The target is the chaperone CesF.

Target sequence: MNEQFLTDLAHTFGITLEEPTDALAFHDNDGHEWILECAPQSEILFFYCYLSNTEPEQMNKILEINSNREMLGMFLLSLKENKVLLNIAFPANKIDITEFTNLMENGYIIKKEIINSFLL

Starting minibinder sequence: MQWSQLGRDPETGERVELAKAEIDGPPVDGVAAMARAFAPDADVILVPLAGGRALLVQDGRARILSAEEARRFLDENPELPAVQAHRELTR

The predicted pose of the binder on its target:
Amino acid sequence: MNEQFLTDLAHTFGITLEEPTDALAFHDNDGHEWILECAPQSEILFFYCYLSNTEPEQMNKILEINSNREMLGMFLLSLKENKVLLNIAFPANKIDITEFTNLMENGYIIKKEIINSFLL
Amino acid sequence: MQWSQLGRDPETGERVELAKAEIDGPPVDGVAAMARAFAPDADVILVPLAGGRALLVQDGRARILSAEEARRFLDENPELPAVQAHRELTR
Repeated sequence: MNEQFLTDLAHTFGITLEEPTDALAFHDNDGHEWILECAPQSEILFFYCYLSNTEPEQMNKILEINSNREMLGMFLLSLKENKVLLNIAFPANKIDITEFTNLMENGYIIKKEIINSFLL
Repeated sequence: MQWSQLGRDPETGERVELAKAEIDGPPVDGVAAMARAFAPDADVILVPLAGGRALLVQDGRARILSAEEARRFLDENPELPAVQAHRELTR
């Protein structure tokens, strides 16, 4: 259950979460939208950013990028509804605000590297 | 940085925005840390707060601007990427 993390996140922002919230959207400095899927009963949280629409000829490149664990760490590229997402999944009971903030920073850096280096 | 609460339409299952979150005040340090995480290269960061206020993160410091101070900062610094982004998110 992710209630403690969501409570801590709401406290950090000084807000009350409205039901039936099941995700939060964040915008980074480049204006890209990140989604934290956080349904209250979920044991796994997902945090992701849309990078681009996909084309069939890009599939091998995406697989090659996914093999670069030094660049991606625990993040990965995935496909959803013809969209390329940079995402990470993590157990809800293993994260706090400090670690989530680290994921935000690392995700932003990784996003910039992918966009700049691979023209996605 | 801006954020929203999302839910799903029970009829269609589509993701919908339930509310834009307005940060009402403290804790300033936590919000500044998240803002820096999503803007590591930025010299100036603005985070919208309730009532037209803003959190200004600049020169390694974070401070709350009143609504009047925030309007003046936006008017005096229209070329800053942080100001342009702020106007987009709060229009």

All structures here are computed models of binder and target together, and the binding outcomes drawn from them are predictions rather than measurements.

## Mutant 1: Phe38→Trp

Phe38, in the binder's first helix, lies among target residues Phe26, His27, Asp28, Trp34, Phe47, Met104 and Tyr108. In terms of binding the target, Phe38→Trp is predicted to make the binder inferior to the starting design, which remains the baseline. The mutant cannot be placed reliably on the target, perhaps because the larger indole fits this aromatic pocket poorly.

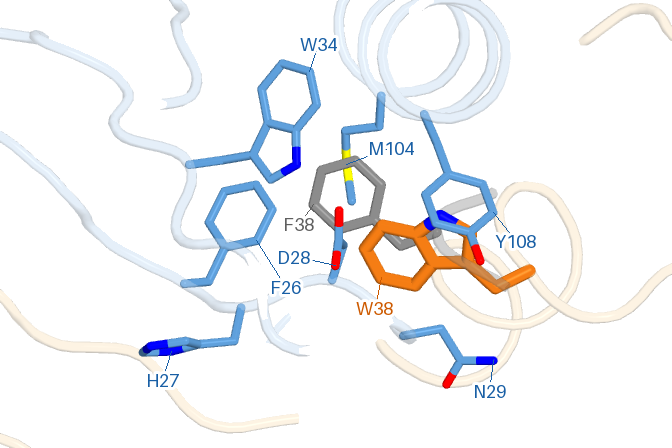
Phe38→Trp near target Phe26, Trp34 and Tyr108, with the old side chain gray, the new one orange and target residues blue. The close-ups each come from a single predicted structure, whose polar contacts are dashed; some don't hold up in repeat predictions, and the text doesn't count them.

## Mutant 2: Gln2→Leu

Gln2, in the binder's first strand, forms a main-chain hydrogen bond with target His27. With Gln2→Leu, the binder's predicted hold on the target loosens, and the baseline stands. The modelled complex is uncertain, and since leucine offers the same backbone groups, the original contact does not explain the loss.

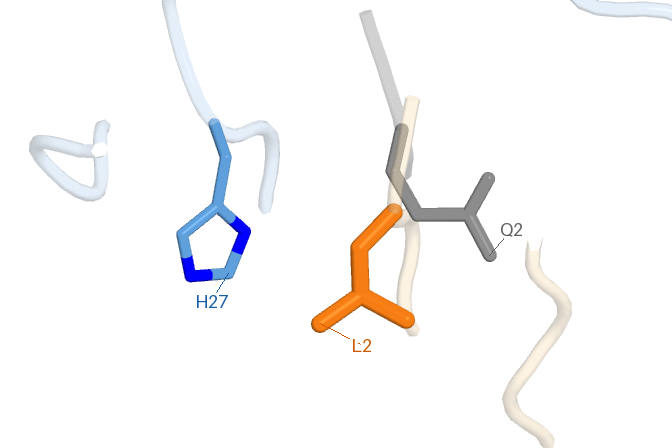
Gln2→Leu beside target His27.

## Mutant 3: Gly25→Asn

Gly25 sits in a binder loop and has no persistent contact with the target. Given Gly25→Asn, binding is expected to improve, and this mutant becomes the baseline. Asn25 does not engage the target either, and binder Val31 loses contact with target Thr12. The contacts leave the gain unexplained, although an effect on loop conformation is possible.

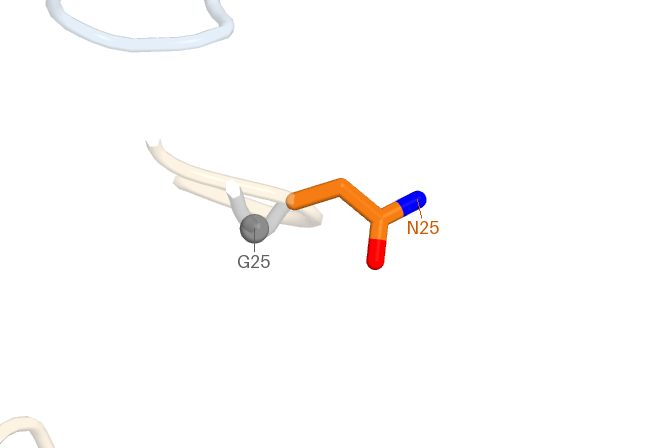
Gly25→Asn, with no target residue near enough to show.

## Mutant 4: Trp3→Phe

Trp3, in the binder's first strand, rests against target Phe13 and Phe26. In predicted binding, Trp3→Phe leaves the binder roughly on par with the baseline, and it is not adopted. Phe3 keeps target Phe26 and exchanges Phe13 for Ile15, so one hydrophobic contact may compensate for another.

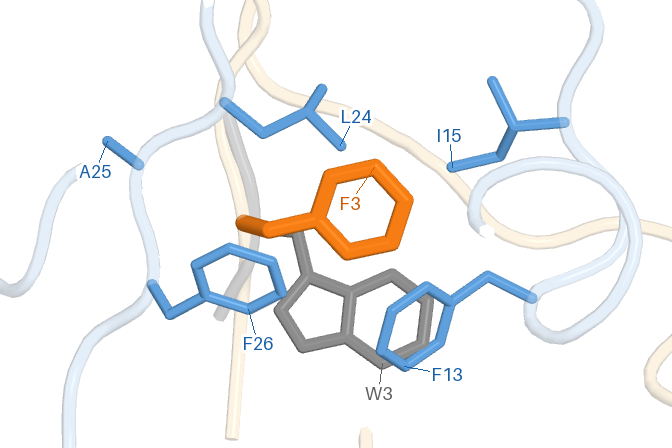
Trp3→Phe with target Phe13, Ile15 and Phe26.

## Mutant 5: Trp3→Leu

Trp3→Leu puts an aliphatic side chain where the binder's indole meets target Phe13 and Phe26. With this replacement, the computed hold tightens greatly, and the baseline becomes Gly25→Asn + Trp3→Leu.

Leu3 touches only target Phe26, and binder Phe38 loses target His27. However, binder Ile23 now contacts target Gly14, and binder Asp24 forms a main-chain hydrogen bond with the same glycine. Removing the bulky ring may let this binder loop settle against the target.

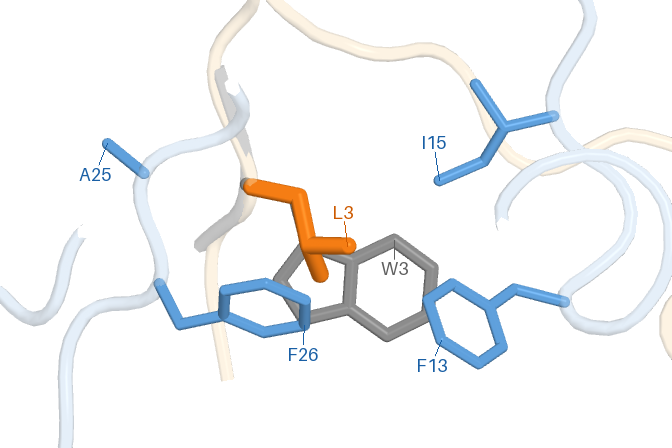
Trp3→Leu with target Phe13, Ile15 and Phe26.

## Mutant 6: Phe38→Tyr

Phe38→Tyr adds a hydroxyl to the binder ring enclosed by target Phe26, Asp28, Trp34, Phe47, Met104 and Tyr108. Given this replacement, the model expects greatly diminished binding, so phenylalanine stays. No dependable binding geometry emerges. A plausible cause is the cost of burying a hydroxyl in a largely nonpolar pocket with little spare room.

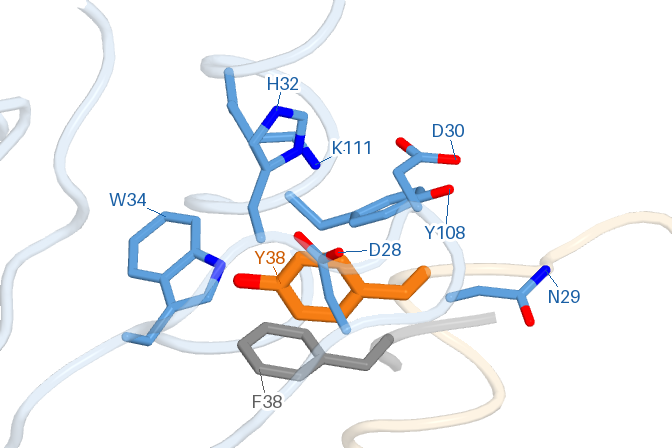
Phe38→Tyr superimposed on the baseline pose, near target Asp28, Trp34 and Tyr108.

## Mutant 7: Gln5→Tyr

Gln5, in the binder's first strand, lies against target Leu17, Glu18 and Thr21, hydrogen bonding to Thr21 and the Glu18 backbone. As a partner for the target, the Gln5→Tyr mutant is predicted to be far inferior to the baseline and is set aside.

Tyr5 contacts target Ile15, Leu17 and Leu24 and bonds to the Thr16 backbone. The backbone of binder Leu6 switches its bond from target Asp22 to Thr21, while binder Leu18 and Ile23 lose target Pro20 and Gly14, respectively. The ring's new contacts apparently cannot replace the amide's hydrogen bonds to this target loop.

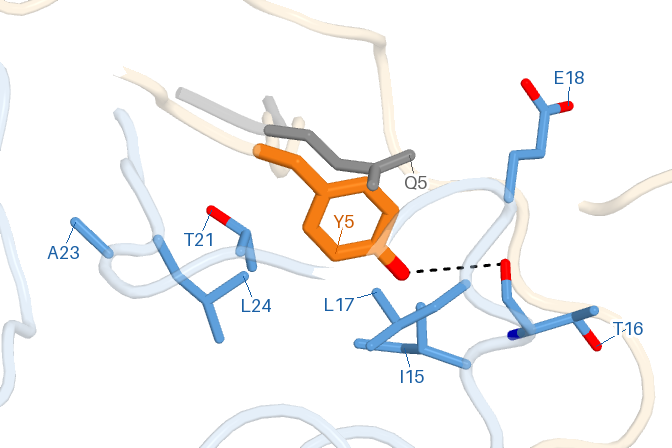
Gln5→Tyr among target Thr16, Leu17, Glu18 and Thr21.

## Mutant 8: Arg15→Glu

Arg15, in the binder's second strand, forms salt bridges with target Asp22 and Glu37. With Arg15→Glu, the modelled hold loosens sharply, and arginine is retained. The bridges disappear, leaving the new carboxylate close to target Glu37. Trading attraction for repulsion probably dominates the result, despite new contacts elsewhere, such as those of binder Met1 and Leu3 with target Phe13.

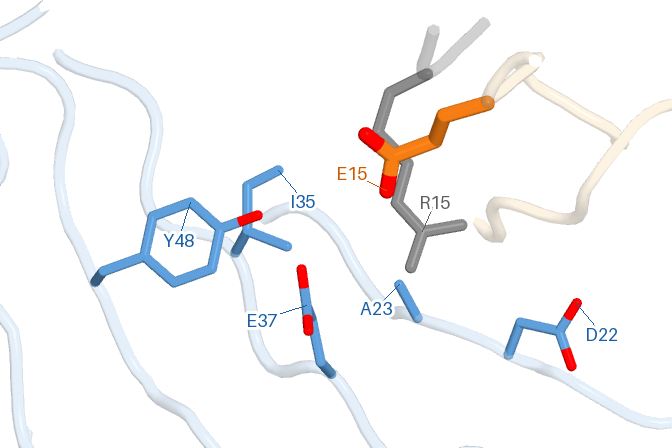
Arg15→Glu near target Asp22 and Glu37.

## Mutant 9: Pro40→Ile

Pro40, in the loop after the binder's first helix, leans on target Tyr108. Given Pro40→Ile, much weaker binding is expected, and the baseline is kept. The mutant has no well-defined position on the target. Proline may both fit the tyrosine ring and restrain the backbone near binder Phe38 in a way that isoleucine cannot.

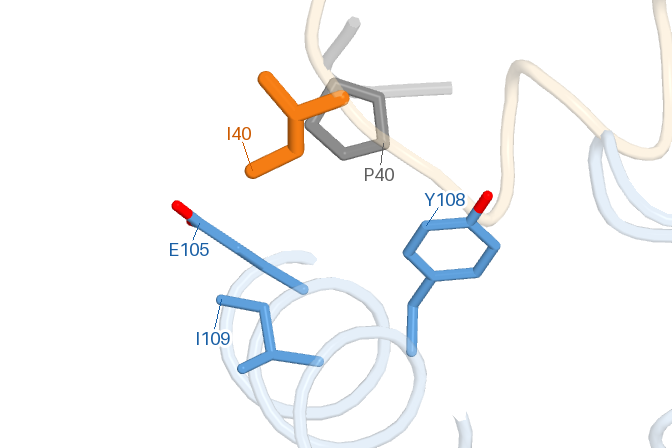
Pro40→Ile superimposed on the baseline pose, near target Glu105, Tyr108 and Ile109.

## Mutant 10: Gln5→Val

Gln5→Val removes the binder amide that bonds to target Thr21 and the Glu18 backbone. In terms of predicted binding, it makes the binder far inferior to the baseline and is not kept. Val5 still touches target Leu17 and Thr21, but its side chain cannot hydrogen bond, and binder Leu6 again trades its bond to target Asp22 for one to Thr21. As with tyrosine, hydrophobic contact seems a poor substitute for glutamine's polar interactions.

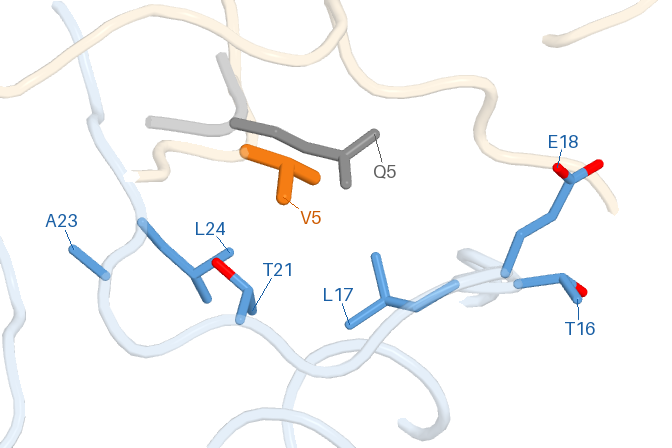
Gln5→Val with target Leu17, Glu18 and Thr21.

## Mutant 11: Phe38→Trp

Phe38→Trp is now made in the binder carrying Asn25 and Leu3, where phenylalanine still occupies the pocket around target Trp34 and Phe47. With it, the predicted hold loosens markedly, and the baseline is unchanged.

Trp38 keeps the pocket contacts, adds target His27 and bonds to the backbone of target Met104. However, the main-chain bond to target Asn29 is lost, and binder Gln5 parts from target Leu17 and Glu18, bonding to the Glu19 backbone instead. Accommodating the indole may displace other parts of the interface.

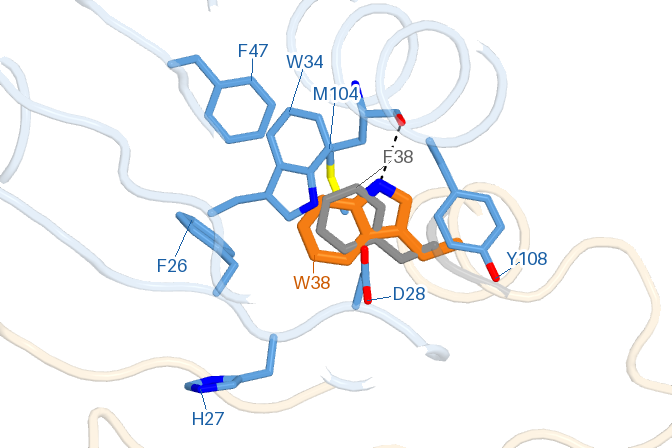
Phe38→Trp among target Phe26, Trp34, Phe47, Met104 and Tyr108.

## Mutant 12: Met34→Gln

Met34, in the binder's first helix, nestles among target Phe13, Phe26, Ile97, Phe100, Thr101 and Met104. Given Met34→Gln, the model expects severely diminished binding, so methionine remains. No trustworthy complex is obtained. Glutamine is similar in length, which suggests that the difficulty lies in burying a polar amide in this hydrophobic patch.

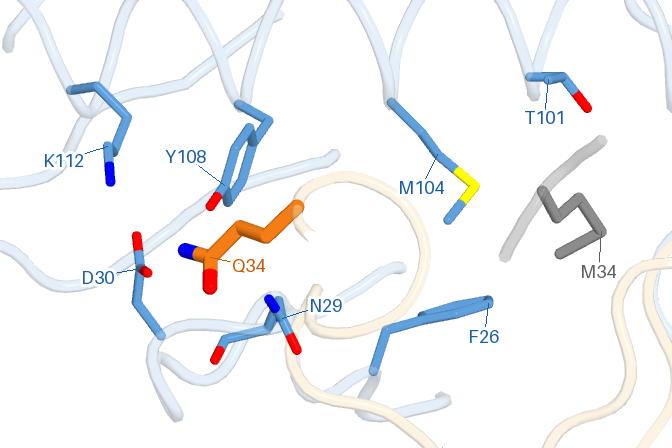
Met34→Gln superimposed on the baseline pose, near target Phe26, Thr101 and Met104.

## Mutant 13: Met34→Trp

Met34→Trp presents a large, rigid ring to the same hydrophobic patch. For binding the target, it is predicted to leave the binder far inferior to the baseline and is discarded. Trp34 of the binder retains target Phe13, Phe26 and Met104 but misses Ile97, Phe100 and Thr101, and binder Asp24 loses its bond to target Gly14. The site seems to need methionine's slim, flexible shape as well as its nonpolar character.

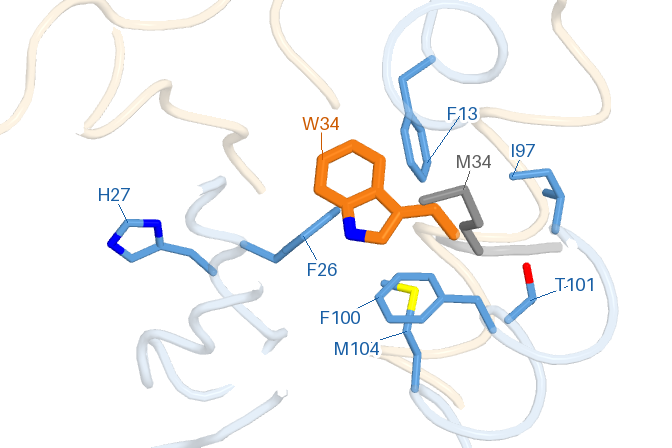
Met34→Trp with target Phe13, Phe26, Ile97, Phe100 and Met104.

## Mutant 14: Leu89→Trp

Leu89, in the binder's third helix, makes no sustained contact with the target. With Leu89→Trp, the predicted hold tightens, and the replacement joins Gly25→Asn + Trp3→Leu in the baseline. Trp89 reaches target His27 while the other contacts are preserved. The larger ring probably spans a gap that leucine cannot, extending the interface.

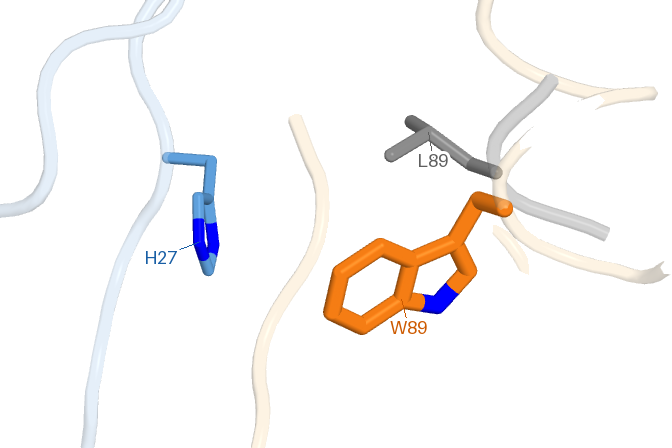
Leu89→Trp beside target His27.

## Mutant 15: Phe38→Met

Phe38→Met substitutes a flexible chain for the binder ring that contacts target Phe26, Tyr108 and the rest of the aromatic pocket. Given this replacement, diminished binding is expected, and the baseline stands. Met38 keeps target Asp28, Trp34, Phe47 and Met104 but loses Phe26 and Tyr108, and binder Met34 also loses target Phe26. Methionine presumably fills the pocket less completely than a phenyl ring.

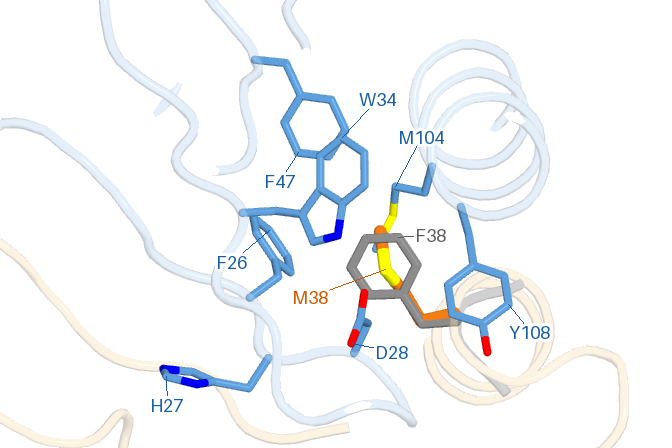
Phe38→Met among target Phe26, Trp34, Phe47 and Tyr108.

## Mutant 16: Leu3→Met

Binder Leu3 contacts target Phe26. In computed binding, Leu3→Met puts the binder about on par with the baseline, and leucine is kept. Met3 also reaches target Phe13 and Ile15, without evident benefit. Taken with the aromatic variants, this suggests that a pliable aliphatic side chain matters more here than the extent of contact.

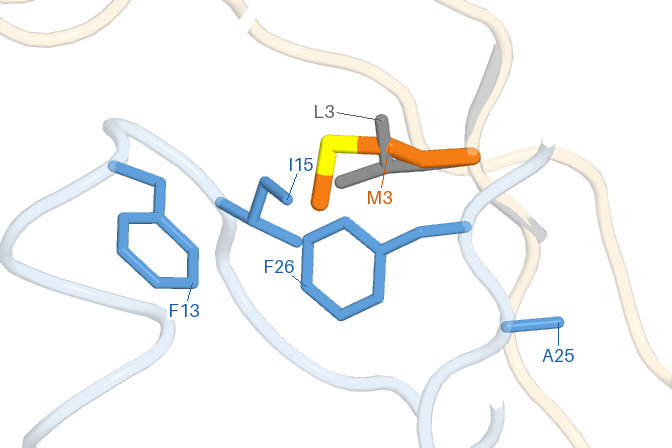
Leu3→Met with target Phe13, Ile15 and Phe26.

## Mutant 17: Gly7→Met

Gly7, in the binder's first strand, only grazes target Pro20 and Asp22. With Gly7→Met, the modelled hold is essentially unchanged, and the replacement is not carried forward. Met7 lies against target Pro20, but this contact may do no more than repay the cost of ordering a long side chain.

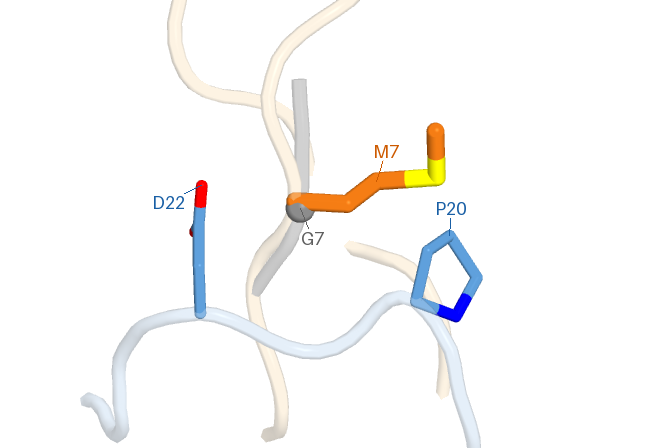
Gly7→Met near target Pro20 and Asp22.

## Mutant 18: Glu22→Asp

Glu22, in a binder loop, has marginal contact with target Gly14 and Ile15. Given Glu22→Asp, the model expects practically unaltered binding, and glutamate stays. The shorter side chain keeps the charge and has no lasting target contact, consistent with a position that contributes little.

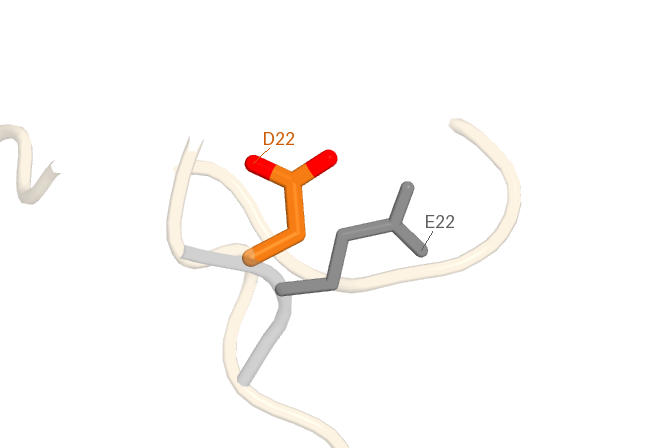
Glu22→Asp, with no target residue near enough to show.

## Mutant 19: Leu3→Pro

Binder Leu3 meets target Phe26 between Gln2 and Ser4, whose backbones pair the binder's first strand with a target strand. In terms of binding, Leu3→Pro is predicted to make the binder inferior to the baseline and is not adopted. Pro3 touches target Ile15 and Phe26, but binder Gln2 loses its main-chain bond to target His27, and binder Met34 loses target Phe26. Proline's constrained backbone likely distorts the strand pairing.

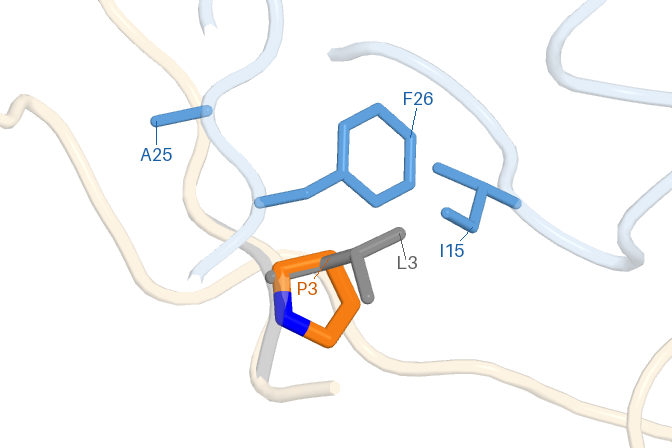
Leu3→Pro with target Ile15, Ala25 and Phe26.

## The resulting design and the preferences of CesF

The best design overall carries Trp3→Leu + Gly25→Asn + Leu89→Trp. Its interface is modelled with confidence, and it is predicted to bind far better than the starting design.

Final sequence: MQLSQLGRDPETGERVELAKAEIDNPPVDGVAAMARAFAPDADVILVPLAGGRALLVQDGRARILSAEEARRFLDENPELPAVQAHREWTR

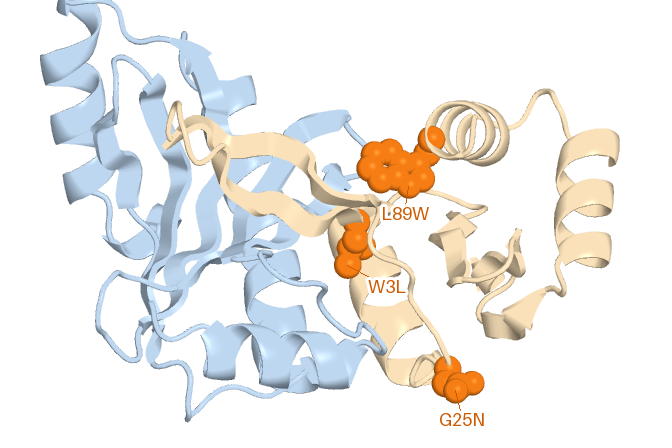
The final complex, with the target pale blue, the binder pale orange and side chains that differ from the start as orange spheres.

The predictions favor a binder whose first strand pairs with the CesF backbone through positions 2, 4 and 6, and whose first helix fills the neighboring hydrophobic surface with Met34 and Phe38. Polar or bulkier replacements fare poorly at both helix positions, as does methionine at 38. Binder position 3 prefers leucine or methionine to an aromatic ring, and proline is best avoided there, whereas at position 40, against target Tyr108, proline is strongly favored over isoleucine.

Among polar contacts, the models favor binder Gln5 for its hydrogen bonds to target Glu18 and Thr21, and binder Arg15 opposite target Asp22 and Glu37, where a negative charge should be avoided. They also favor tryptophan at binder position 89, reaching target His27, and asparagine at binder position 25, for reasons the contacts do not reveal. Binder positions 7 and 22 appear indifferent to the replacements tried.